# Antibody variants against a Streptomyces CSD domain-containing protein

The target is a CSD domain-containing protein from Streptomyces.

Target sequence: MATGKVQQWDEAQGEGKIKEDQAGAQLEFSSQDLAQPTDRMTLRRGDKVQFRVDEPGHAADIEKA

Starting Fv (chains H: and L:, each numbered sequentially): VH: EVQLVQSGAEVKKPGASVKVSCKASGYTVRNYAMHWVRQAPGQGLEWIGYIYLKLDATTYRRKFQGRVTMTADTSTSTVYMELSSLRSEDTAVYYCARISVDMETDEASTYWGQGTLVTVSS VL: DVQVTQSPSSLSASVGDRVTITCRSSQSLLSSNGIPDISWYLHKPGKAPQLLIYEISNRASGVPDRFSGSGSGTDFTLTISSLQPEDFATYYCQQVGVGTLTFGQGTKVEIK

Backbone model:
């Protein structure tokens, strides 16, 4: 389980980026990667999240921390 | 306190390999990525890649893909960067670095090794 | 890979001068709410690089108030409000990308 902050979130396109805390590198995600689908409407830059890295450069199962 | 101590200077011939070590203390090495950055004489800083054991992730800048390998030995808290097929252009000071953000305070911090000079000459 | 370009490559200034260094990213923002992740480092010969600014405008711990960062879109600026003798160094911007970090080519600040 990794942690980070939302760096970008485009609600209309359902696309975003998270900066992972311990590498300082960004990961991509989409609305499908949100563990709670309703978070799409409230997610914003700076939100602290926990997530799984399922493949290089990608975050999955994203939950607000 | 966090410290990163690197292995000593190396002189290599073209075509050889070099393996630079970075011994970490003051934290658990598997829990943070270790970045590698180099600076050739008269040039700027160049990011090479990182290894991050907790996430089973190793990422290299495209130009180094195929020539660089990063490994770690958690029992000695040591990270390694190996660069093969050396050329004169690989002459540089190589640094290991930990770059992170504290989740609670949002404060960024960096820790750098002292640098390792690798000289590639005929 | 995202590329970042600094300007100028070098400059000469006197103690007390205001110095401005710029960094331009090749990567377009995903959305109007996007904020590129830009950091600034100071590097002196024989020493390890030192973080000055992270996330565009936040000073790292122990960094003097004369250093500030700003920017928007693809253009970012490091400002030294009143240059001091210890500020003679090379400065690098760094952009955090997806799975990558990219340094600019550096700006050497020389004291007249």
């Amino acid at each position: 389980m990794a942690t980070g902050k939302v760096q970008q979130w485009d609600e209309a396109q359902g696309e975003g980026k998270i900066k992972e805390d311990q590498a300082g590198a960004q990961l991509e995600f989409s609305s499908q990667d949100l563990a709670q689908p309703t978070d799409r409407m409230t997610l914003r830059r700076g939100d602290k999240v926990q997530f799984r890295v399922d493949e290089p450069g990608h975050a999955a199962d994203i939950e607000k921390a | 306190e966090v410290q990163l101590v690197q292995s000593g200077a190396e002189v290599k011939k073209p075509g050889a390999s070099v393996k630079v070590s970075c011994k970490a203390s003051g934290y658990t090495v598997r829990n943070y990525a270790m970045h590698w950055v180099r600076q050739a004489p008269g040039q700027g800083l160049e990011w090479i890649g990182y290894i991050y054991l907790k996430l089973d992730a190793t990422t290299y800048r495209r130009k180094f893909q195929g020539r660089v390998t990063m490994t770690a030995d958690t029992s000695t808290s040591t990270v390694y960067m190996e660069l093969s097929s050396l050329r004169s252009e690989d002459t540089a000071v190589y640094y290991c670095a930990r770059i992170s953000v504290d989740m609670e305070t949002d404060e960024a911090s960096t820790y750098w090794g002292q640098g390792t000079l690798v000289t590639v000459s005929s | 890979d995202v590329q970042v370009t600094q300007s100028p490559s070098s400059l000469s200034a006197s103690v007390g001068d205001r110095v401005t260094i710029t960094c331009r990213s090749s990567q377009s923002l995903l959305s109007s709410n996007g904020i590129p992740d830009i950091s600034w480092y100071l590097h002196k010969p024989g020493k390890a690089p030192q973080l000055l600014i992270y996330e565009i405008s936040n000073r790292a711990s122990g960094v003097p108030d004369r250093f500030s960062g700003s920017g928007s879109g693809t253009d970012f600026t490091l400002t030294i409000s009143s240059l001091q003798p210890e500020d003679f160094a090379t400065y690098y911007c760094q952009q955090v990308g997806v799975g990558t970090l990219t340094f600019g080519q550096g700006t050497k600040v020389e004291i007249k």

Every structure and binding outcome here is computed rather than measured.

## Round 1: H:H35→W/H:M103→Q

H:H35→W/H:M103→Q is evaluated for its effect on binding, and the prediction is unfavorable. In the starting design, our first reference, H:H35 in CDR-H1 hydrogen-bonds to the backbone of target A23. H:M103 in CDR-H3 rests against target T3 and bonds through its backbone to target K48.

The variant cannot be placed reliably on the target. Tryptophan may be too bulky for the histidine's site, but either replacement could be responsible. Neither is kept.

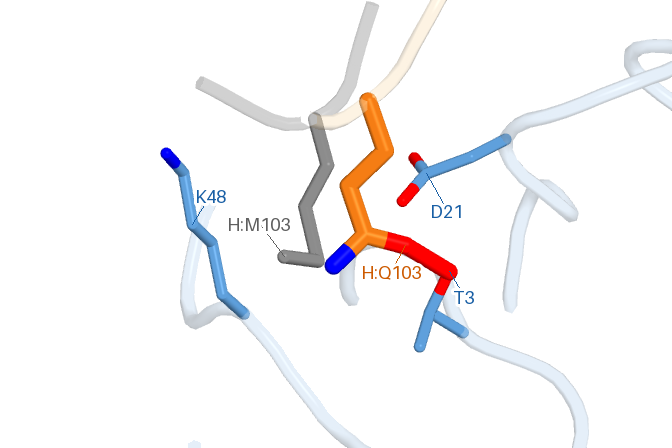
H:M103→Q, with the old side chain gray, the new one orange, and target T3, D21 and K48 blue. Only one of the repeated predictions is pictured each time, with dashes for its possible hydrogen bonds; the description keeps to bonds found in a majority of the models.

## Round 2: L:P36→Y

The predicted effect of L:P36→Y is that binding gets weaker. L:P36 in CDR-L1 makes no lasting contact with the target, and the variant's placement is uncertain, so contacts do not explain the result. Proline restricts the backbone and may help position its neighbor L:D37, which forms a salt bridge with target K19. The proline stays.

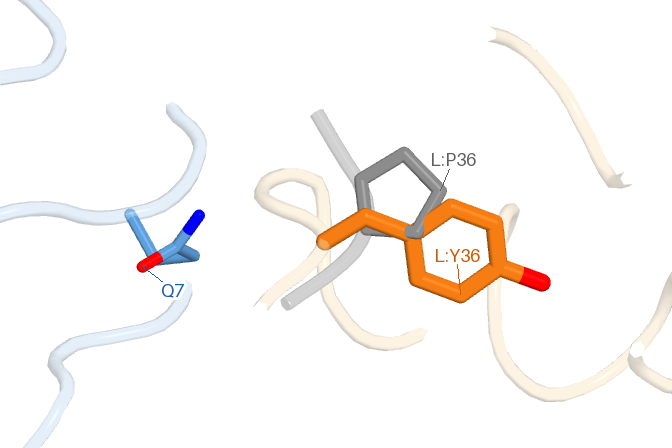
L:P36→Y near target Q7, with the variant laid onto the reference pose.

## Round 3: H:Y52→V

In the prediction, H:Y52→V seems highly unfavorable to binding when placed in the reference. H:Y52 in CDR-H2 lies against target E20, Q22 and A23 and hydrogen-bonds to E20. With valine, no dependable binding arrangement emerges. A short, branched side chain probably cannot cover the surface that the aromatic ring spans, and it has no hydroxyl to offer. Tyrosine is retained.

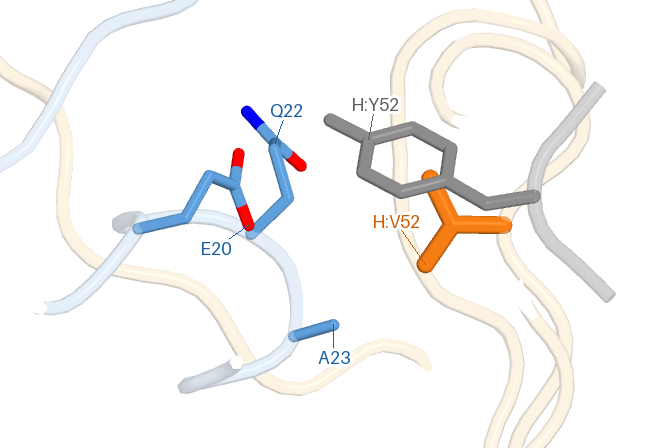
H:Y52→V with target E20, Q22 and A23.

## Round 4: L:G97→N

For L:G97→N, the computed call on binding is unfavorable. L:G97 in CDR-L3 makes a backbone-to-backbone hydrogen bond with target Q26, whereas the variant's contacts cannot be assigned with confidence. Glycine lets main chains approach closely, and an added side chain may obstruct that approach or reshape the loop. The reference is unchanged.

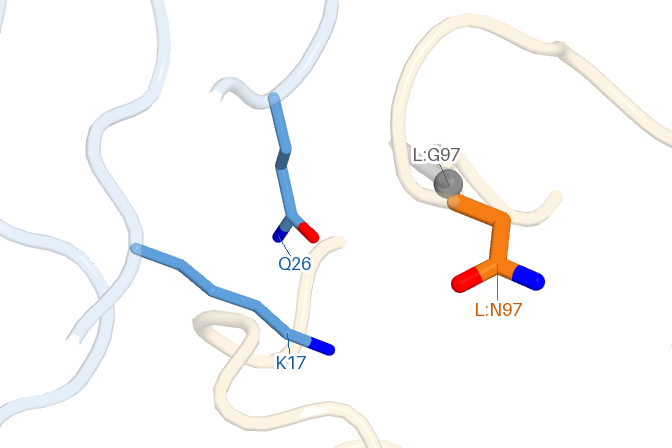
L:G97→N near target K17 and Q26, with the variant laid onto the reference pose.

## Round 5: H:M103→P

The expected effect of H:M103→P is that binding gets stronger. Proline preserves the backbone hydrogen bond to target K48 but gives up methionine's packing against target T3.

No new contact accounts for the gain. One possibility is that the proline ring holds CDR-H3 near its bound shape, so the loop loses less freedom on binding. This variant becomes the reference.

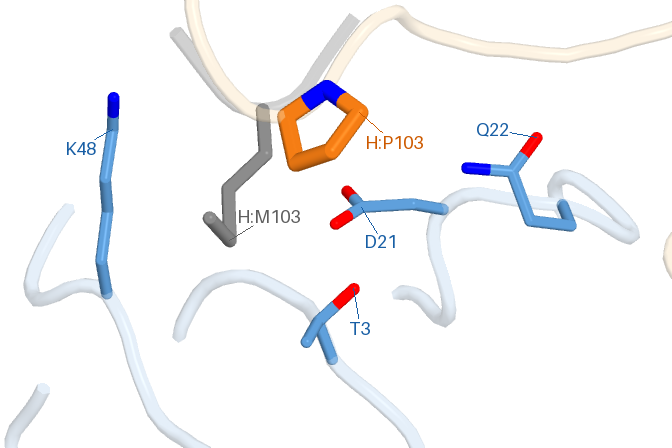
H:M103→P with target T3, D21, Q22 and K48.

## Round 6: H:Y32→L

Modelled in the reference, H:Y32→L seems unfavorable to binding. The CDR-H1 tyrosine leans on target Q22, while leucine finds no steady partner.

The change also spreads. H:A33 now packs against target Q22 but loses its backbone hydrogen bond to it, and H:Y52 loses its hydrogen bond and packing with target E20. The flat ring may therefore help align the surrounding patch. Leucine is not carried forward.

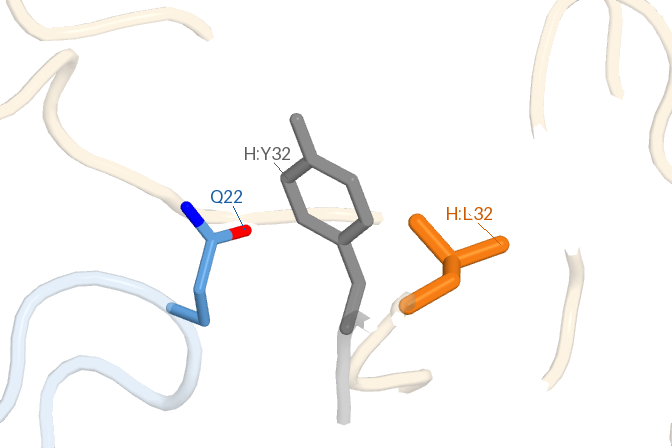
H:Y32→L with target Q22.

## Round 7: H:A33→T

H:A33→T is assessed for its effect on binding, and the prediction is strongly unfavorable. H:A33 in CDR-H1 pairs its backbone with that of target Q22 and nestles against target A23. The threonine variant has no well-defined position on the target. Its branched side chain probably needs more room than this close approach allows, and alanine stays.

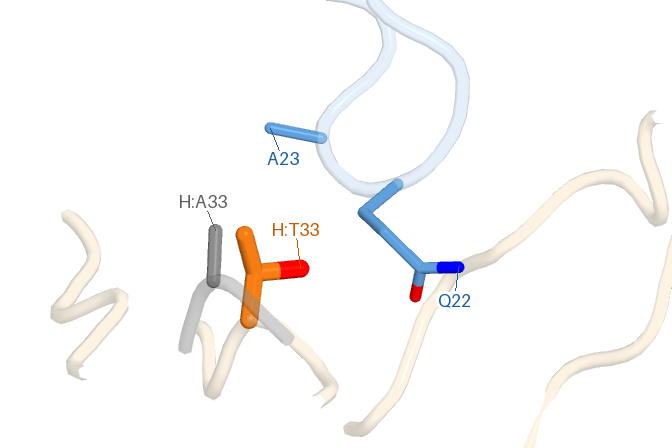
H:A33→T with target Q22 and A23.

## Round 8: H:H35→V

The predicted effect of H:H35→V is weaker binding. Valine's side chain cannot reproduce the histidine's hydrogen bond to the backbone of target A23, and the modelled complex becomes uncertain. Unlike round 1, this round isolates the position, and it suggests that a polar group of suitable reach matters here. The reference keeps histidine.

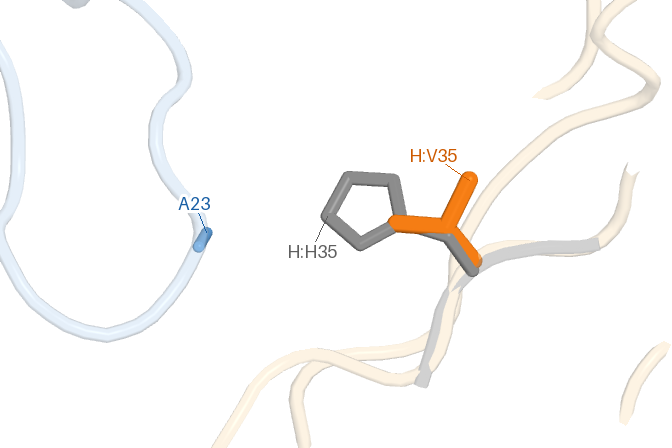
H:H35→V near target A23, with the variant laid onto the reference pose.

## Round 9: L:G99→A

As modelled, L:G99→A seems inconsequential for binding. Alanine maintains this CDR-L3 position's main-chain hydrogen bond with target Q26, although neighboring L:V98 stops packing against that residue. There appears to be room for a methyl group, but no clear benefit from it. The reference does not change.

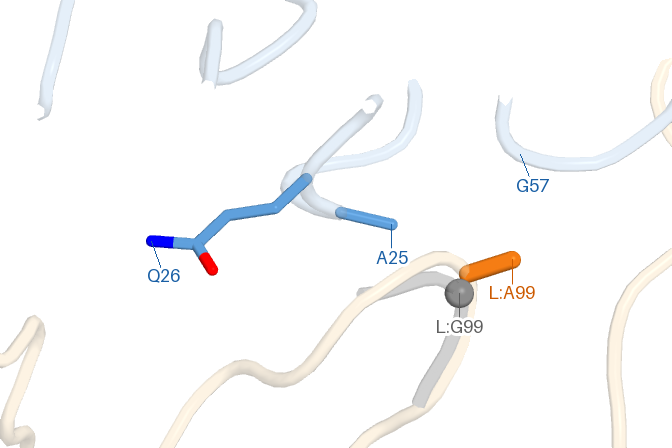
L:G99→A with target A25, Q26 and G57.

## Round 10: L:S31→L/L:G99→A

For L:S31→L/L:G99→A, the computed call on binding is favorable. L:S31 in CDR-L1 has no stable target contact. Leucine lies across target Q8, E15, G16 and K17 and adds a backbone hydrogen bond to Q8. Nearby, L:L29 gains a backbone hydrogen bond to target K17.

L:A99 behaves as before, holding the bond to target Q26 while L:V98 loses its packing there. Since that replacement is neutral alone, leucine probably supplies the gain by covering more of the target's strands. Even polar residues have carbon stretches that a nonpolar side chain can rest on. Both replacements enter the reference.

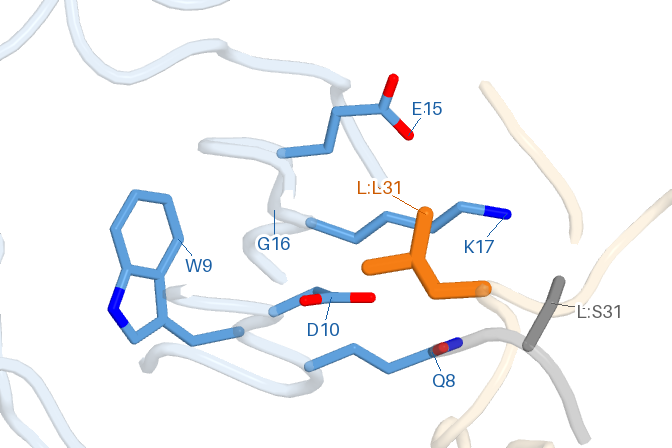
L:S31→L with target Q8, W9, D10, E15, G16 and K17, with the old binder laid onto the new pose.

## Round 11: H:R30→T

The expected effect of H:R30→T is that binding gets stronger. Neither residue makes a persistent target contact from this CDR-H1 position, so the contacts leave the gain unexplained. An indirect effect of removing a positive charge or altering the loop's shape is possible. Threonine is carried forward.

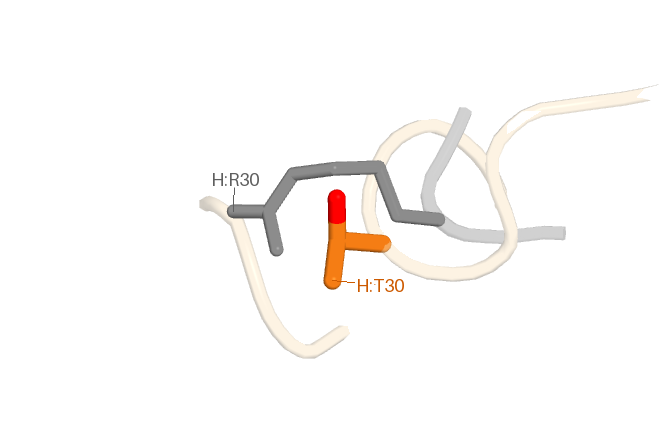
H:R30→T, with no target residue close enough to be drawn.

## Round 12: H:N31→H/H:E104→I

Placed in the reference, H:N31→H/H:E104→I seems to leave predicted binding about the same. In CDR-H1, histidine only grazes target Q22, as asparagine does. In CDR-H3, isoleucine retains glutamate's backbone hydrogen bond to target K48. A main-chain bond can survive a large change in side-chain chemistry, which may explain the tolerance. Neither replacement is adopted.

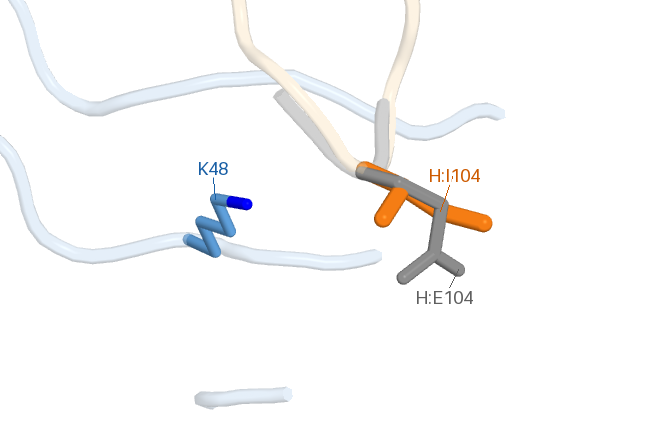
H:E104→I with target K48.

## Round 13: L:V98→P

L:V98→P is evaluated for its effect on binding, and the prediction is strongly unfavorable. L:V98 in CDR-L3 fits against target K17, E28 and G57, while proline merely brushes target K17, Q26 and E28.

L:G97 also loses its backbone pairing with target Q26, and a new hydrogen bond from L:N33 to the backbone of target W9 does not compensate. Proline probably both loosens the packing and distorts the loop. Valine stays.

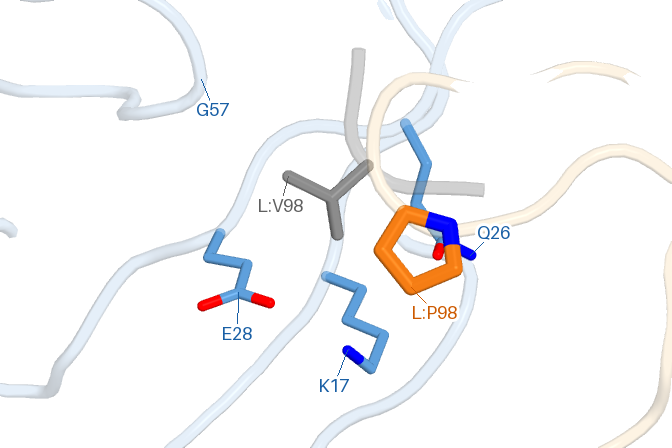
L:V98→P with target K17, Q26, E28 and G57.

## Round 14: L:V98→T

The predicted effect of L:V98→T is that binding gets much weaker. Packing against target K17, E28 and G57 disappears, leaving a glancing contact with target Q26. Threonine is nearly valine's shape, with a hydroxyl in place of a methyl. Together with round 13, this suggests that the site needs both a nonpolar surface and valine-like geometry. The reference stands.

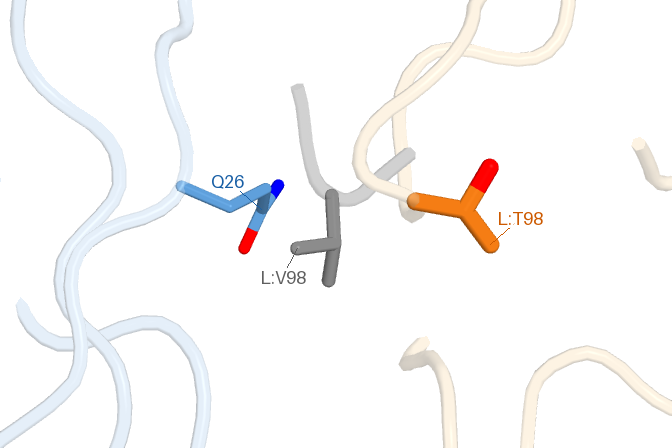
L:V98→T near target Q26, with the old binder laid onto the new pose.

## Round 15: H:Y32→K/L:D37→P

Modelled in the reference, H:Y32→K/L:D37→P seems highly unfavorable to binding. It removes the ring that rests on target Q22 and the CDR-L1 aspartate that packs and forms a salt bridge with target K19. No trustworthy pose results. Lost aromatic packing, lost charge pairing or a strained loop could each contribute, and this round cannot separate them. Both replacements are dropped.

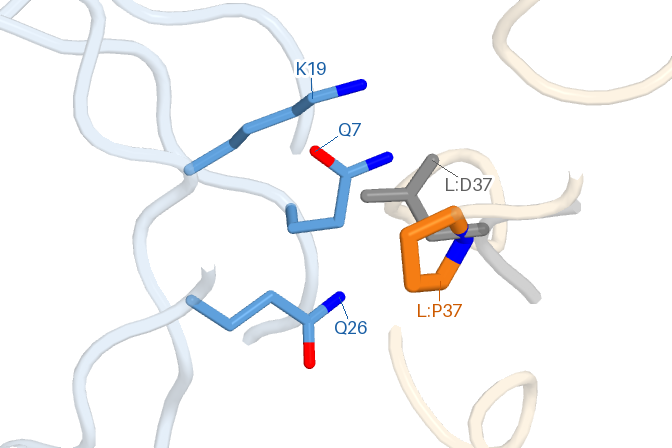
L:D37→P near target Q7, K19 and Q26, with the variant laid onto the reference pose.

## Round 16: H:S100→N/H:P103→L

For H:S100→N/H:P103→L, the computed call on binding is strongly unfavorable. In the reference CDR-H3, H:S100 lightly touches target D21 and H:P103 bonds through its backbone to target K48. The variant's placement is unresolved. Asparagine may crowd the interface, or leucine may relax a loop that proline restrains, but neither is tested alone. Neither is kept.

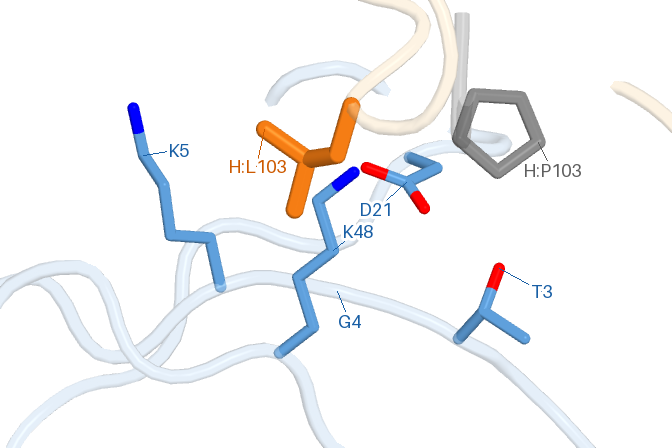
H:P103→L near target T3, G4, K5, D21 and K48, with the variant laid onto the reference pose.

## Round 17: L:L29→N

The expected effect of L:L29→N is stronger binding. In the current reference, L:L29 in CDR-L1 only skims target K17, despite the bond seen in round 10. With asparagine, the backbone hydrogen bond to that lysine is present again. Because the bond uses the main chain, the new side chain probably helps by favoring a suitable loop shape. This variant becomes the reference.

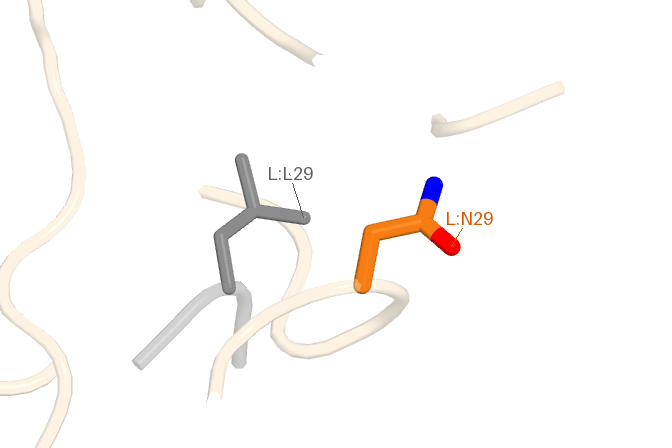
L:L29→N, with the old binder laid onto the new pose and no target residue close enough to be drawn.

## Round 18: H:H35→M

In the prediction, H:H35→M seems highly unfavorable to binding. Methionine is flexible and similar to histidine in bulk, but its side chain cannot donate a hydrogen bond to the backbone of target A23. The variant settles into no reliable pose. As with valine, the missing polar contact is a plausible cause, and histidine is retained.

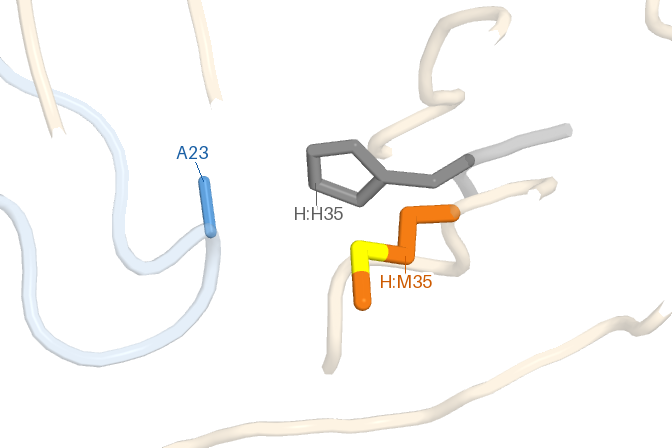
H:H35→M with target A23.

## The final design

The best design is the reference from round 17, carrying H:R30→T/H:M103→P/L:L29→N/L:S31→L/L:G99→A. Its interface is modelled with confidence, and its predicted binding is far better than that of the start.

Final sequence: VH: EVQLVQSGAEVKKPGASVKVSCKASGYTVTNYAMHWVRQAPGQGLEWIGYIYLKLDATTYRRKFQGRVTMTADTSTSTVYMELSSLRSEDTAVYYCARISVDPETDEASTYWGQGTLVTVSS VL: DVQVTQSPSSLSASVGDRVTITCRSSQSNLLSNGIPDISWYLHKPGKAPQLLIYEISNRASGVPDRFSGSGSGTDFTLTISSLQPEDFATYYCQQVGVATLTFGQGTKVEIK

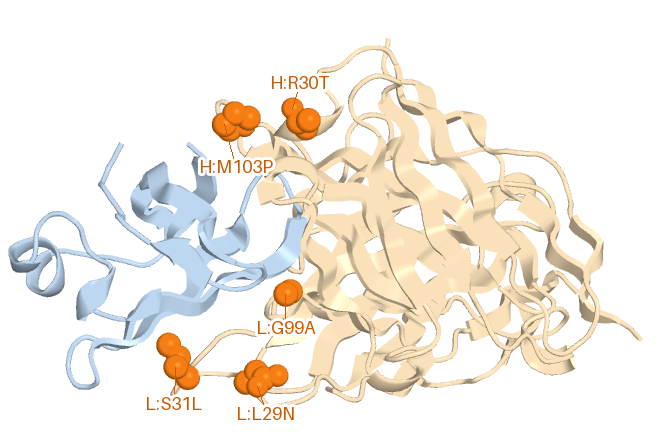
The whole final complex, with the target pale blue, the binder pale orange and the side chains that differ from the start as orange spheres.

## What this target wants from a binder

Around target E20 to A23, the predictions favor a closely fitted heavy chain: aromatic rings at H:Y32 and H:Y52, a small side chain at H:A33, and a hydrogen-bond donor at H:H35. In CDR-H3 they favor H:P103, whose backbone engages target K48 alongside the backbone of H:E104 and a salt bridge from H:D106.

On the light chain, they favor nonpolar side chains at L:L31 and L:V98 against the target's strands, and small residues at L:G97 and L:A99 for backbone pairing with target Q26. The acidic L:D37 and L:E55 pair with target K19, and L:E55 also with target K5, though no round isolates either. L:N29 and H:T30 are preferred too, probably for indirect reasons.

The predictions argue against trading the two tyrosines for aliphatic residues, enlarging H:A33 or L:G97, making H:H35 nonpolar, or putting threonine or proline at L:V98. Proline has to be judged site by site, since it is preferred to methionine at H:P103 and to tyrosine at L:P36.